A phenylalanine on a strand of an enterobacterial PAAR domain-containing protein is the landmark of the site where this nanobody is modelled to sit. Around it lie a leucine-proline loop and a stretch of glycine, glutamine and threonine. All structures here, and all verdicts on whether binding rises, falls or holds, are computed rather than measured.

The target: MMRKILCAGDVPKTGGQVLPPSAATCLIGNRQAALIGGQAFCAACGQTGIIIKAGGPYRPRYPGGEGALEFDVLQCGCQPLPKLLVVTHNQAKVEDQNQGITD

The starting nanobody, numbered sequentially along its chain: QVQLVESGGGLVQAGGSLRLSCAASGRTSSIVKIGWFRQAPGKERDIVAAILLKYDITYYADSVKGRFTISRDNAKNTVYLQMNSLKPEDTAVYYCNADLLDEETGRLSRSWGQGTQVTVSS

In silico complex, binder last:
Amino acid sequence: MMRKILCAGDVPKTGGQVLPPSAATCLIGNRQAALIGGQAFCAACGQTGIIIKAGGPYRPRYPGGEGALEFDVLQCGCQPLPKLLVVTHNQAKVEDQNQGITD
Amino acid sequence: QVQLVESGGGLVQAGGSLRLSCAASGRTSSIVKIGWFRQAPGKERDIVAAILLKYDITYYADSVKGRFTISRDNAKNTVYLQMNSLKPEDTAVYYCNADLLDEETGRLSRSWGQGTQVTVSS
């Protein structure tokens, strides 16, 4: 599945904000790409939480680790855990499954 | 460890203003978020406002947008909640909260103040 790269300033479905990563990634426009294990704030429960993988396992790799994608989830105080939504851009996408036959 | 001390609560007439303070001490460099929560009798503790300290990004519950302002004074390790146009439904114990990140382990933890009473009379 093609999924947008999650960036700082993107939002949990419950409201809030993805925070800039502390480790090196890349810029999508003027926003840092987010990491698995990075943080986001959830406005519904008022907690800062950890970004964890959901869906397909394949992620872009940055010097700071694996990149997060849209629809990854925020481990916070909510049940169910909220999905993370890309709202800062509509350009950068990656496949979350390895399609290693393509050039 | 982080200690949080709230102050500035009290009794005020509807339409009035109060400013709450949350003074942080201890390992304050571990704090990634300061939030204000409130709890009225018989109700759950609800988020009111938060500030994401590294980025100065703020959030407000819909019930307080336009009336309350969260701010910080880095020199004093203090976060403020300016409460304007107060209503009787704002009556609650207000708690300061901190989310702490241990960057070595990646663990998040939470710290709470003891609370300060705000009472808004009609």

That phenylalanine, the target's F41, meets binder residues K33, A50, L52 and Y59. Each round makes replacements in the current lead, initially this starting design.

Is L52F/Y55F/Y59N expected to keep, gain or lose binding? Likely to lose a great deal. In the binder's CDR2, L52 touches the target's L19 and F41, Y55 touches L19 and P20, and Y59 rests on F41. The variant cannot be placed reliably, so its contacts are unknown. Losing the ring at 59 is one plausible cause.

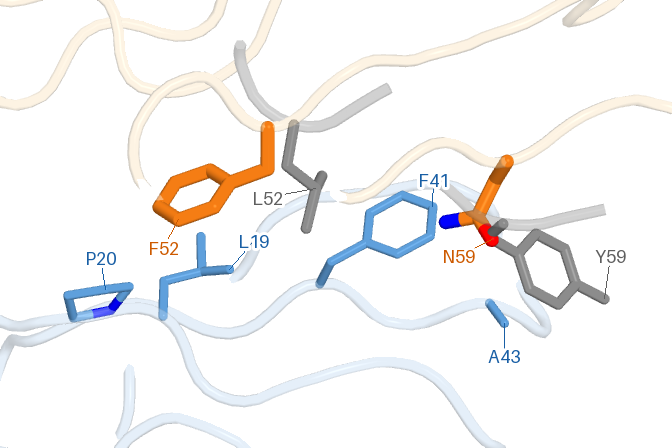
Y59N and L52F near the target's L19, P20 and F41, with old side chains gray, new ones orange and target residues blue. Dashes in these pictures mark polar contacts in a single prediction; only those that persist from model to model count as bonds in the text.

Is predicted binding better after L52M/I57H/Y59N, or not? Not: it is far worse, with no dependable pose. The binder's I57 normally lies against target Q17, while L52 and Y59 meet F41. Two polar replacements may leave this face too little hydrophobic surface.

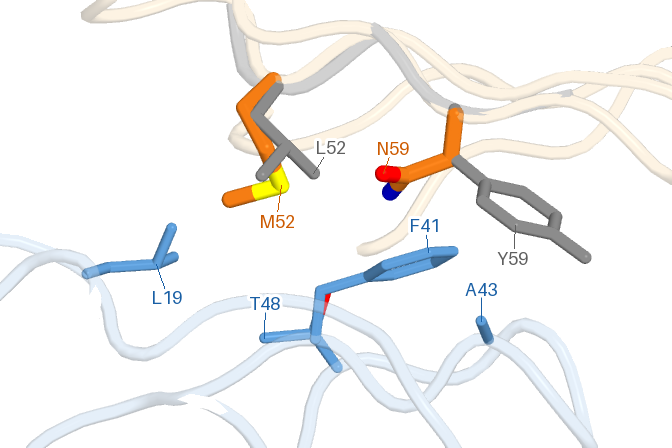
Y59N and L52M, overlaid on the earlier pose, near the target's L19, F41 and A43.

If the current lead acquires A50G, which way does modelled binding move? Sharply downward. The methyl group of A50 in CDR2 touches the target's F41, and without it no convincing complex emerges. Glycine may leave a gap beside the ring, or loosen the binder's backbone.

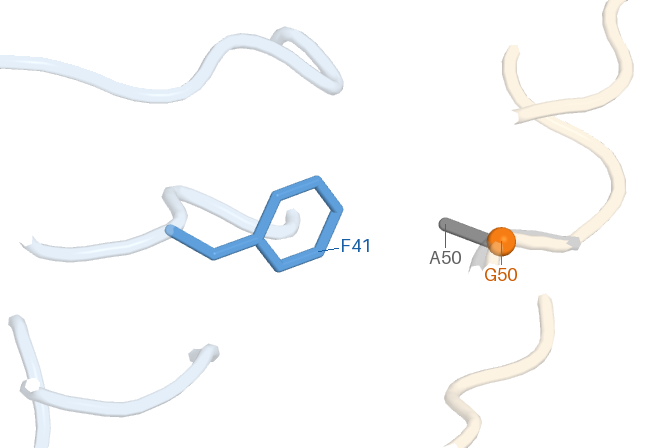
A50G, overlaid on the earlier pose, beside the target's F41.

With I57T/D99L/L108G, would the binder be expected to hold on more firmly? No, far less firmly, and its placement becomes uncertain. In CDR3, D99 hydrogen-bonds to both the backbone and side chain of target T48, while L108 covers T48, G49 and I50. A leucine side chain cannot make those bonds, and glycine offers no such cover. Threonine also shrinks the side chain facing target Q17.

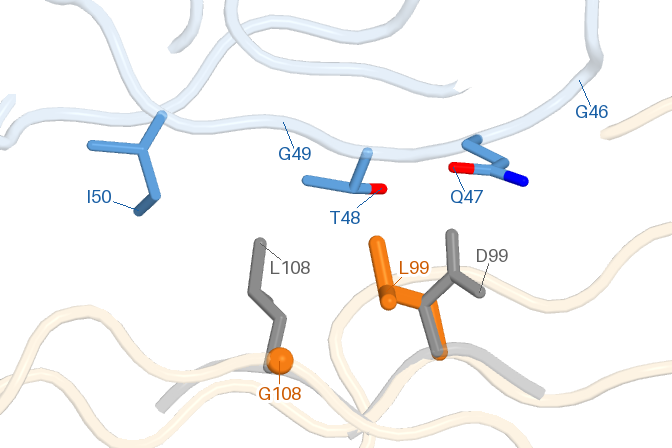
D99L and L108G, overlaid on the earlier pose, along the target's G46 to I50.

Should K33Q/L52A/D99E count as a predicted downgrade? Yes, a large one, with no trustworthy pose. K33 in CDR1 touches target F41 and hydrogen-bonds to the backbone of G46. Glutamine removes its charge, alanine trims the binder's reach toward L19 and F41, and glutamate may be too long for the bonds to T48. Any of these could be responsible.

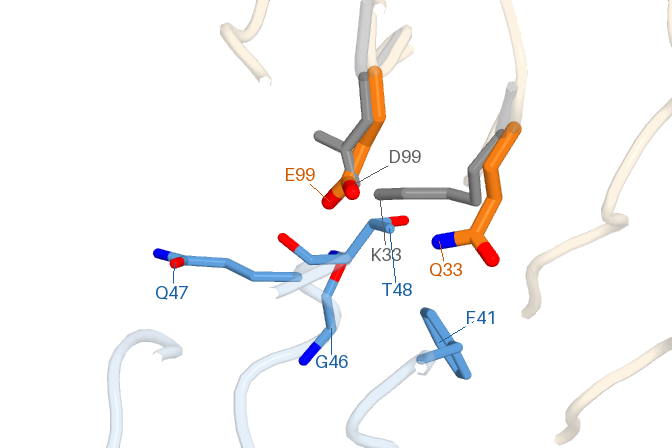
D99E and K33Q, overlaid on the earlier pose, near the target's F41, G46 and T48.

Does I57F/Y59R/D99E make this a weaker binder in the model? Yes, much weaker. The original residues meet the target's Q17, F41 and T48 respectively, and the variant finds no clear seat. Glutamate keeps the charge at 99, but its extra length, a charged arginine beside F41 or added bulk at 57 could spoil the fit.

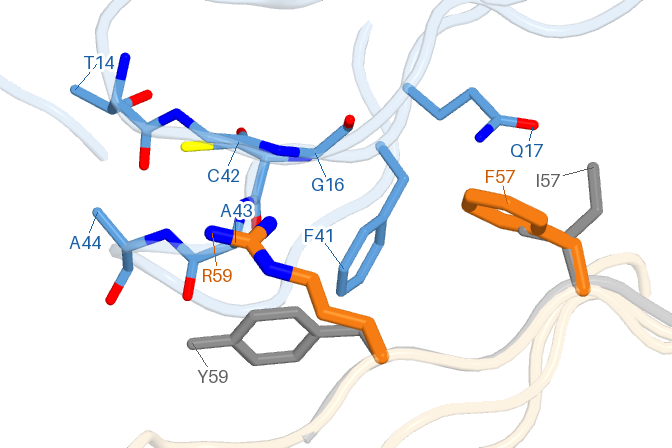
Y59R and I57F, overlaid on the earlier pose, near the target's Q17, F41 and A43.

Is I57Y/Y59N/L101Q predicted to keep, gain or lose binding? To lose it heavily, leaving no reliable contacts to read. L101 in CDR3 only grazes target Q39, whereas I57 and Y59 press on Q17 and F41. Y59N now appears in three poor variants, which is suggestive, though it never comes alone.

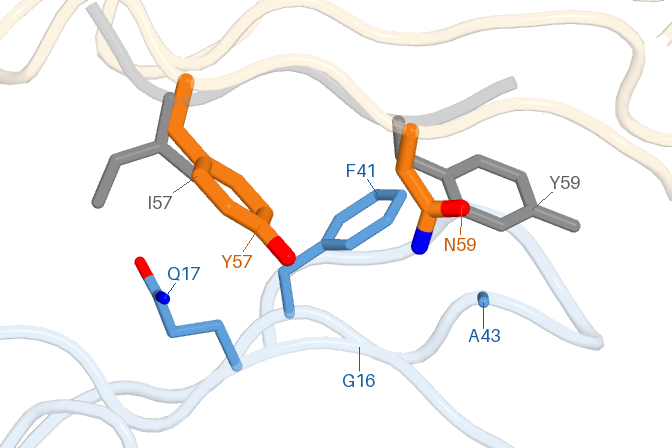
Y59N and I57Y near the target's Q17, F41 and A43.

Is computed binding better after Y55W, or not? Better, yes, and this becomes the current lead. Tryptophan keeps tyrosine's contacts with the target's L19 and P20, reaches Q39 and T48, and adds a hydrogen bond to the backbone of P20. The larger ring and its NH donor seem to suit this loop, even though the binder's K33 loses touch with F41.

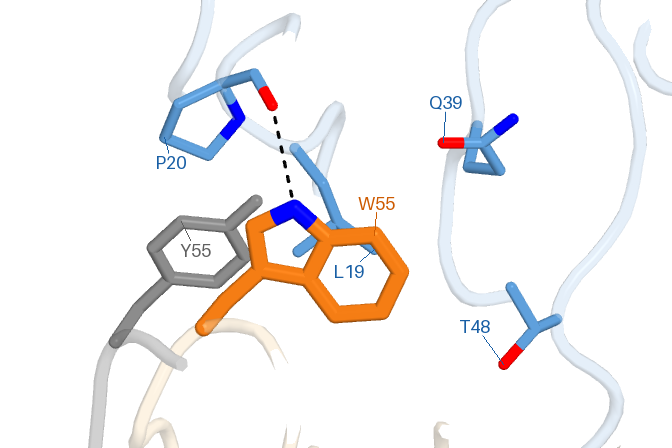
Y55W among the target's L19, P20, Q39 and T48.

If the current lead takes on L52F/Y59W/L108M, where does predicted binding go? Upward, and all three are carried forward. F52 still meets the target's L19 and F41, and W59 keeps the F41 and A43 contacts that Y59 has by now. M108 retains target T48 and I50 but leaves G49.

Nearby, the binder's K33 and I47 gain contact with F41 while A50 loses it, and I57 reaches target P20. W55 gives up its hydrogen bond and its contact with target Q39. Fuller packing around F41 may explain the gain, but no single replacement can claim it.

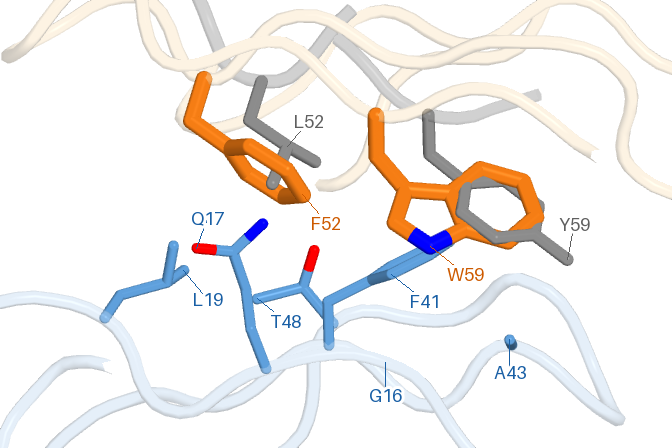
Y59W and L52F near the target's L19, F41 and A43.

Would reverting with W59Y give a firmer modelled grip? No, about as firm as before, so W59 stays. Both rings touch the target's F41 and A43, and a new hydrogen bond from binder R110 to target Q47 brings no clear benefit. This suggests the previous gain owes more to F52, M108 or both.

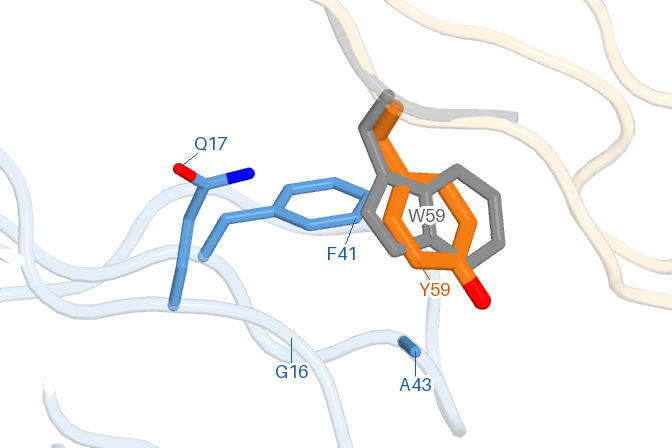
W59Y near the target's Q17, F41 and A43.

Is W55M/W59H/M108F an expected downgrade? Yes, a steep one. M55 still touches the target's L19 and P20, H59 still touches F41 and A43, and F108 adds Q39 to T48 and I50. The contacts do not explain the drop, though replacing two tryptophans may bury less surface.

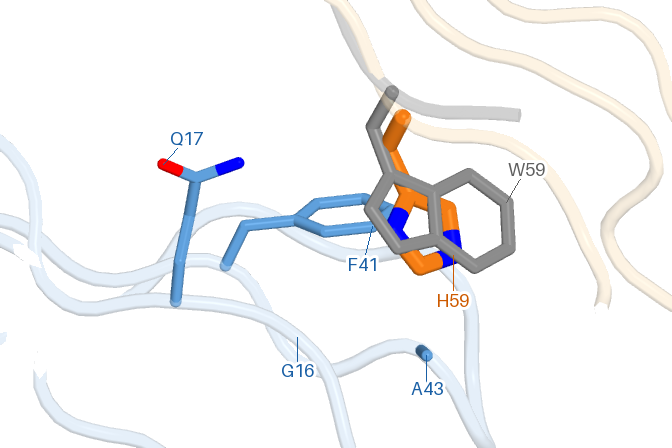
W59H near the target's Q17, F41 and A43.

Does T58I/D99K/G106R make for a weaker predicted binder? Yes, far weaker, with no settled pose. The binder's T58 and G106 only brush target Q17 and I50 respectively. Suspicion falls on D99K, which puts a long, positive side chain where a short acid bonds to target T48, but its effect is not isolated.

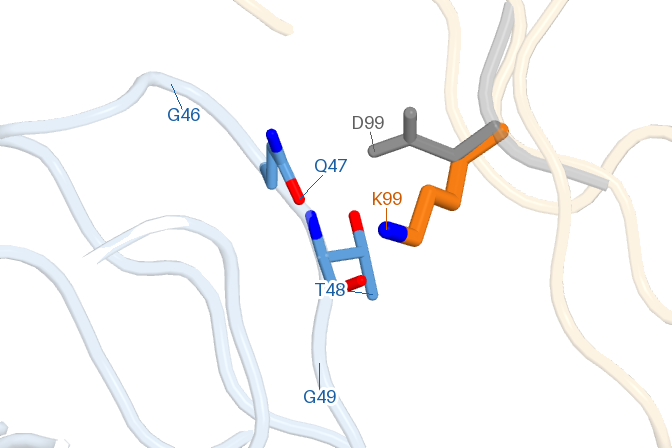
D99K, overlaid on the earlier pose, beside the target's G46 to G49.

Should we expect G106V to keep, gain or lose binding? Likely to keep it, and the current lead is unchanged. Valine, like glycine, only skims target I50 from this CDR3 position, so the added bulk seems to find little use. The binder's K33 slips off F41 at no evident cost.

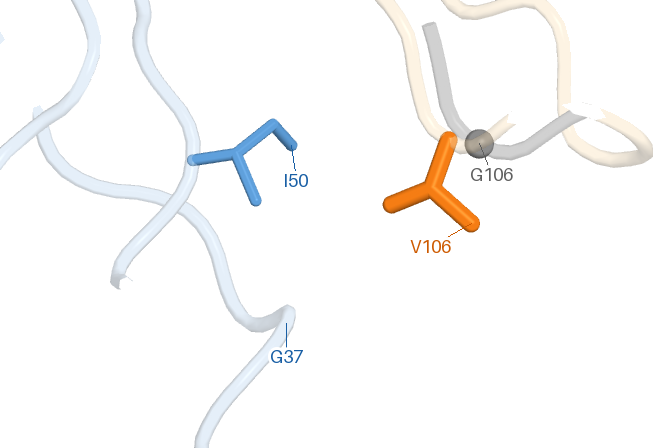
G106V near the target's G37 and I50.

Is modelled binding better after D99Y/L101R/M108W? No, it is much worse, and the binder's position is unresolved. Large rings replace the aspartate bonded to target T48 and the methionine lying on T48 and I50, while a charge arrives near target Q39. Crowding and lost hydrogen bonds are both plausible causes.

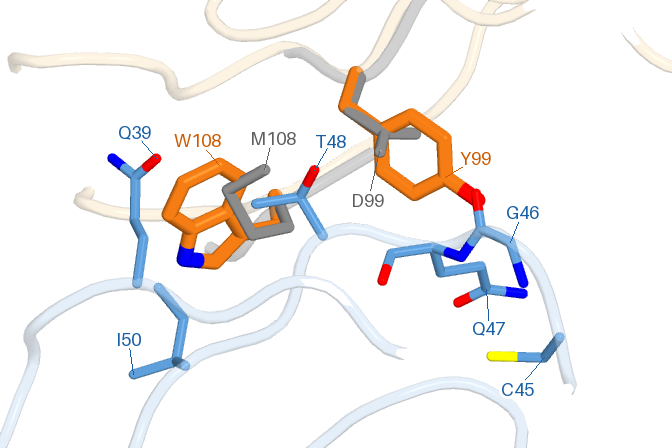
D99Y and M108W, overlaid on the earlier pose, near the target's Q39, T48 and I50.

If the current lead acquires W55Y/W59Y/R110N, which way does computed binding move? A long way down. Y55 touches target P20 but loses L19, and N110 in CDR3 scarcely reaches target Q47, where arginine lies against it. Y59 keeps F41 and A43 and is neutral on its own, so the other two replacements are the likelier causes.

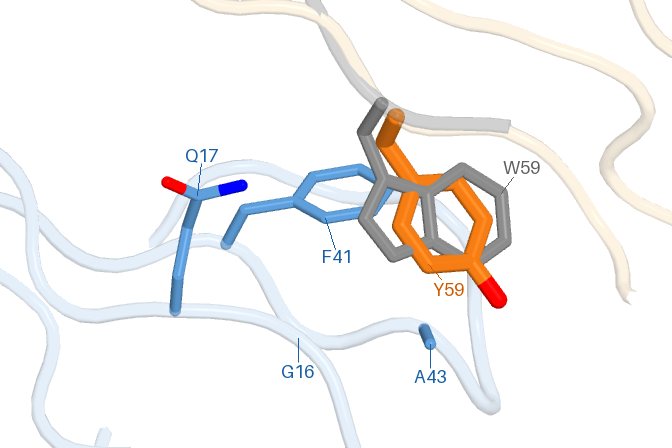
W59Y beside the target's G16, Q17, F41 and A43.

With I57L/T58W/G106N, is the binder predicted to hold on more firmly? Yes, more firmly, and all three are kept. L57 preserves the contact with target P20. The two marginal positions now make hydrogen bonds: W58 through its own backbone to target Q17, and N106 to the backbone of target G37. The binder's A50 also returns to F41, and W55 regains its bond to P20. The added bonds may account for the gain, though the credit cannot be divided.

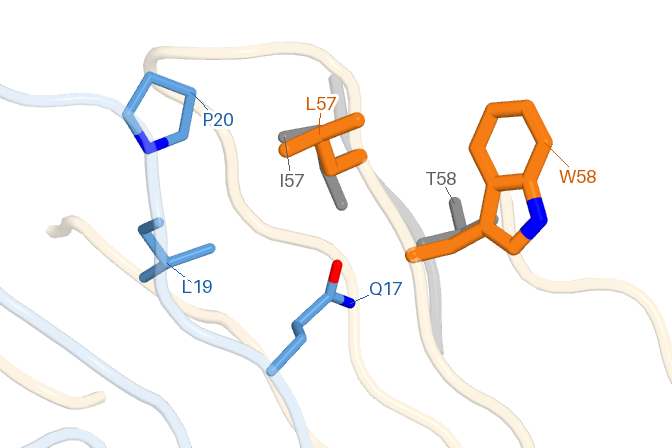
I57L and T58W near the target's Q17, L19 and P20.

The best design overall carries L52F/Y55W/I57L/T58W/Y59W/G106N/L108M and is predicted to bind far better than the start.

Its sequence: QVQLVESGGGLVQAGGSLRLSCAASGRTSSIVKIGWFRQAPGKERDIVAAIFLKWDLWWYADSVKGRFTISRDNAKNTVYLQMNSLKPEDTAVYYCNADLLDEETNRMSRSWGQGTQVTVSS

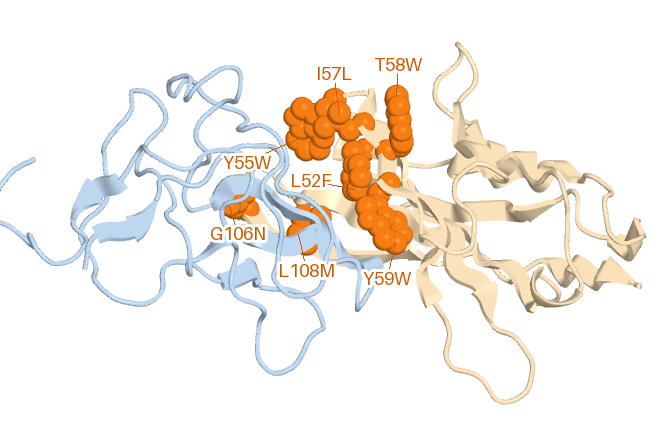
The whole final complex, with the target pale blue, the binder pale orange and side chains that differ from the start as orange spheres.

The predictions favor a hydrophobic cradle for the target's F41, built from the binder's I47, A50, F52 and either tryptophan or tyrosine at 59. Over the target's L19 and P20 they favor tryptophan at 55, the only replacement shown to help by itself. Along the target's G46 to I50, the best design keeps K33, D99 and R110 for hydrogen bonds and uses a flexible, hydrophobic M108 for cover. At the rim, the binder's L57, W58 and N106 are favored as a set.

The clearest thing to avoid is glycine at binder position 50. Every variant that replaces D99, or puts asparagine, histidine or arginine at 59, also fares badly, though always alongside other replacements. In these models, the target wants broad rings over its hydrophobic patches and well-placed polar groups along its exposed backbone.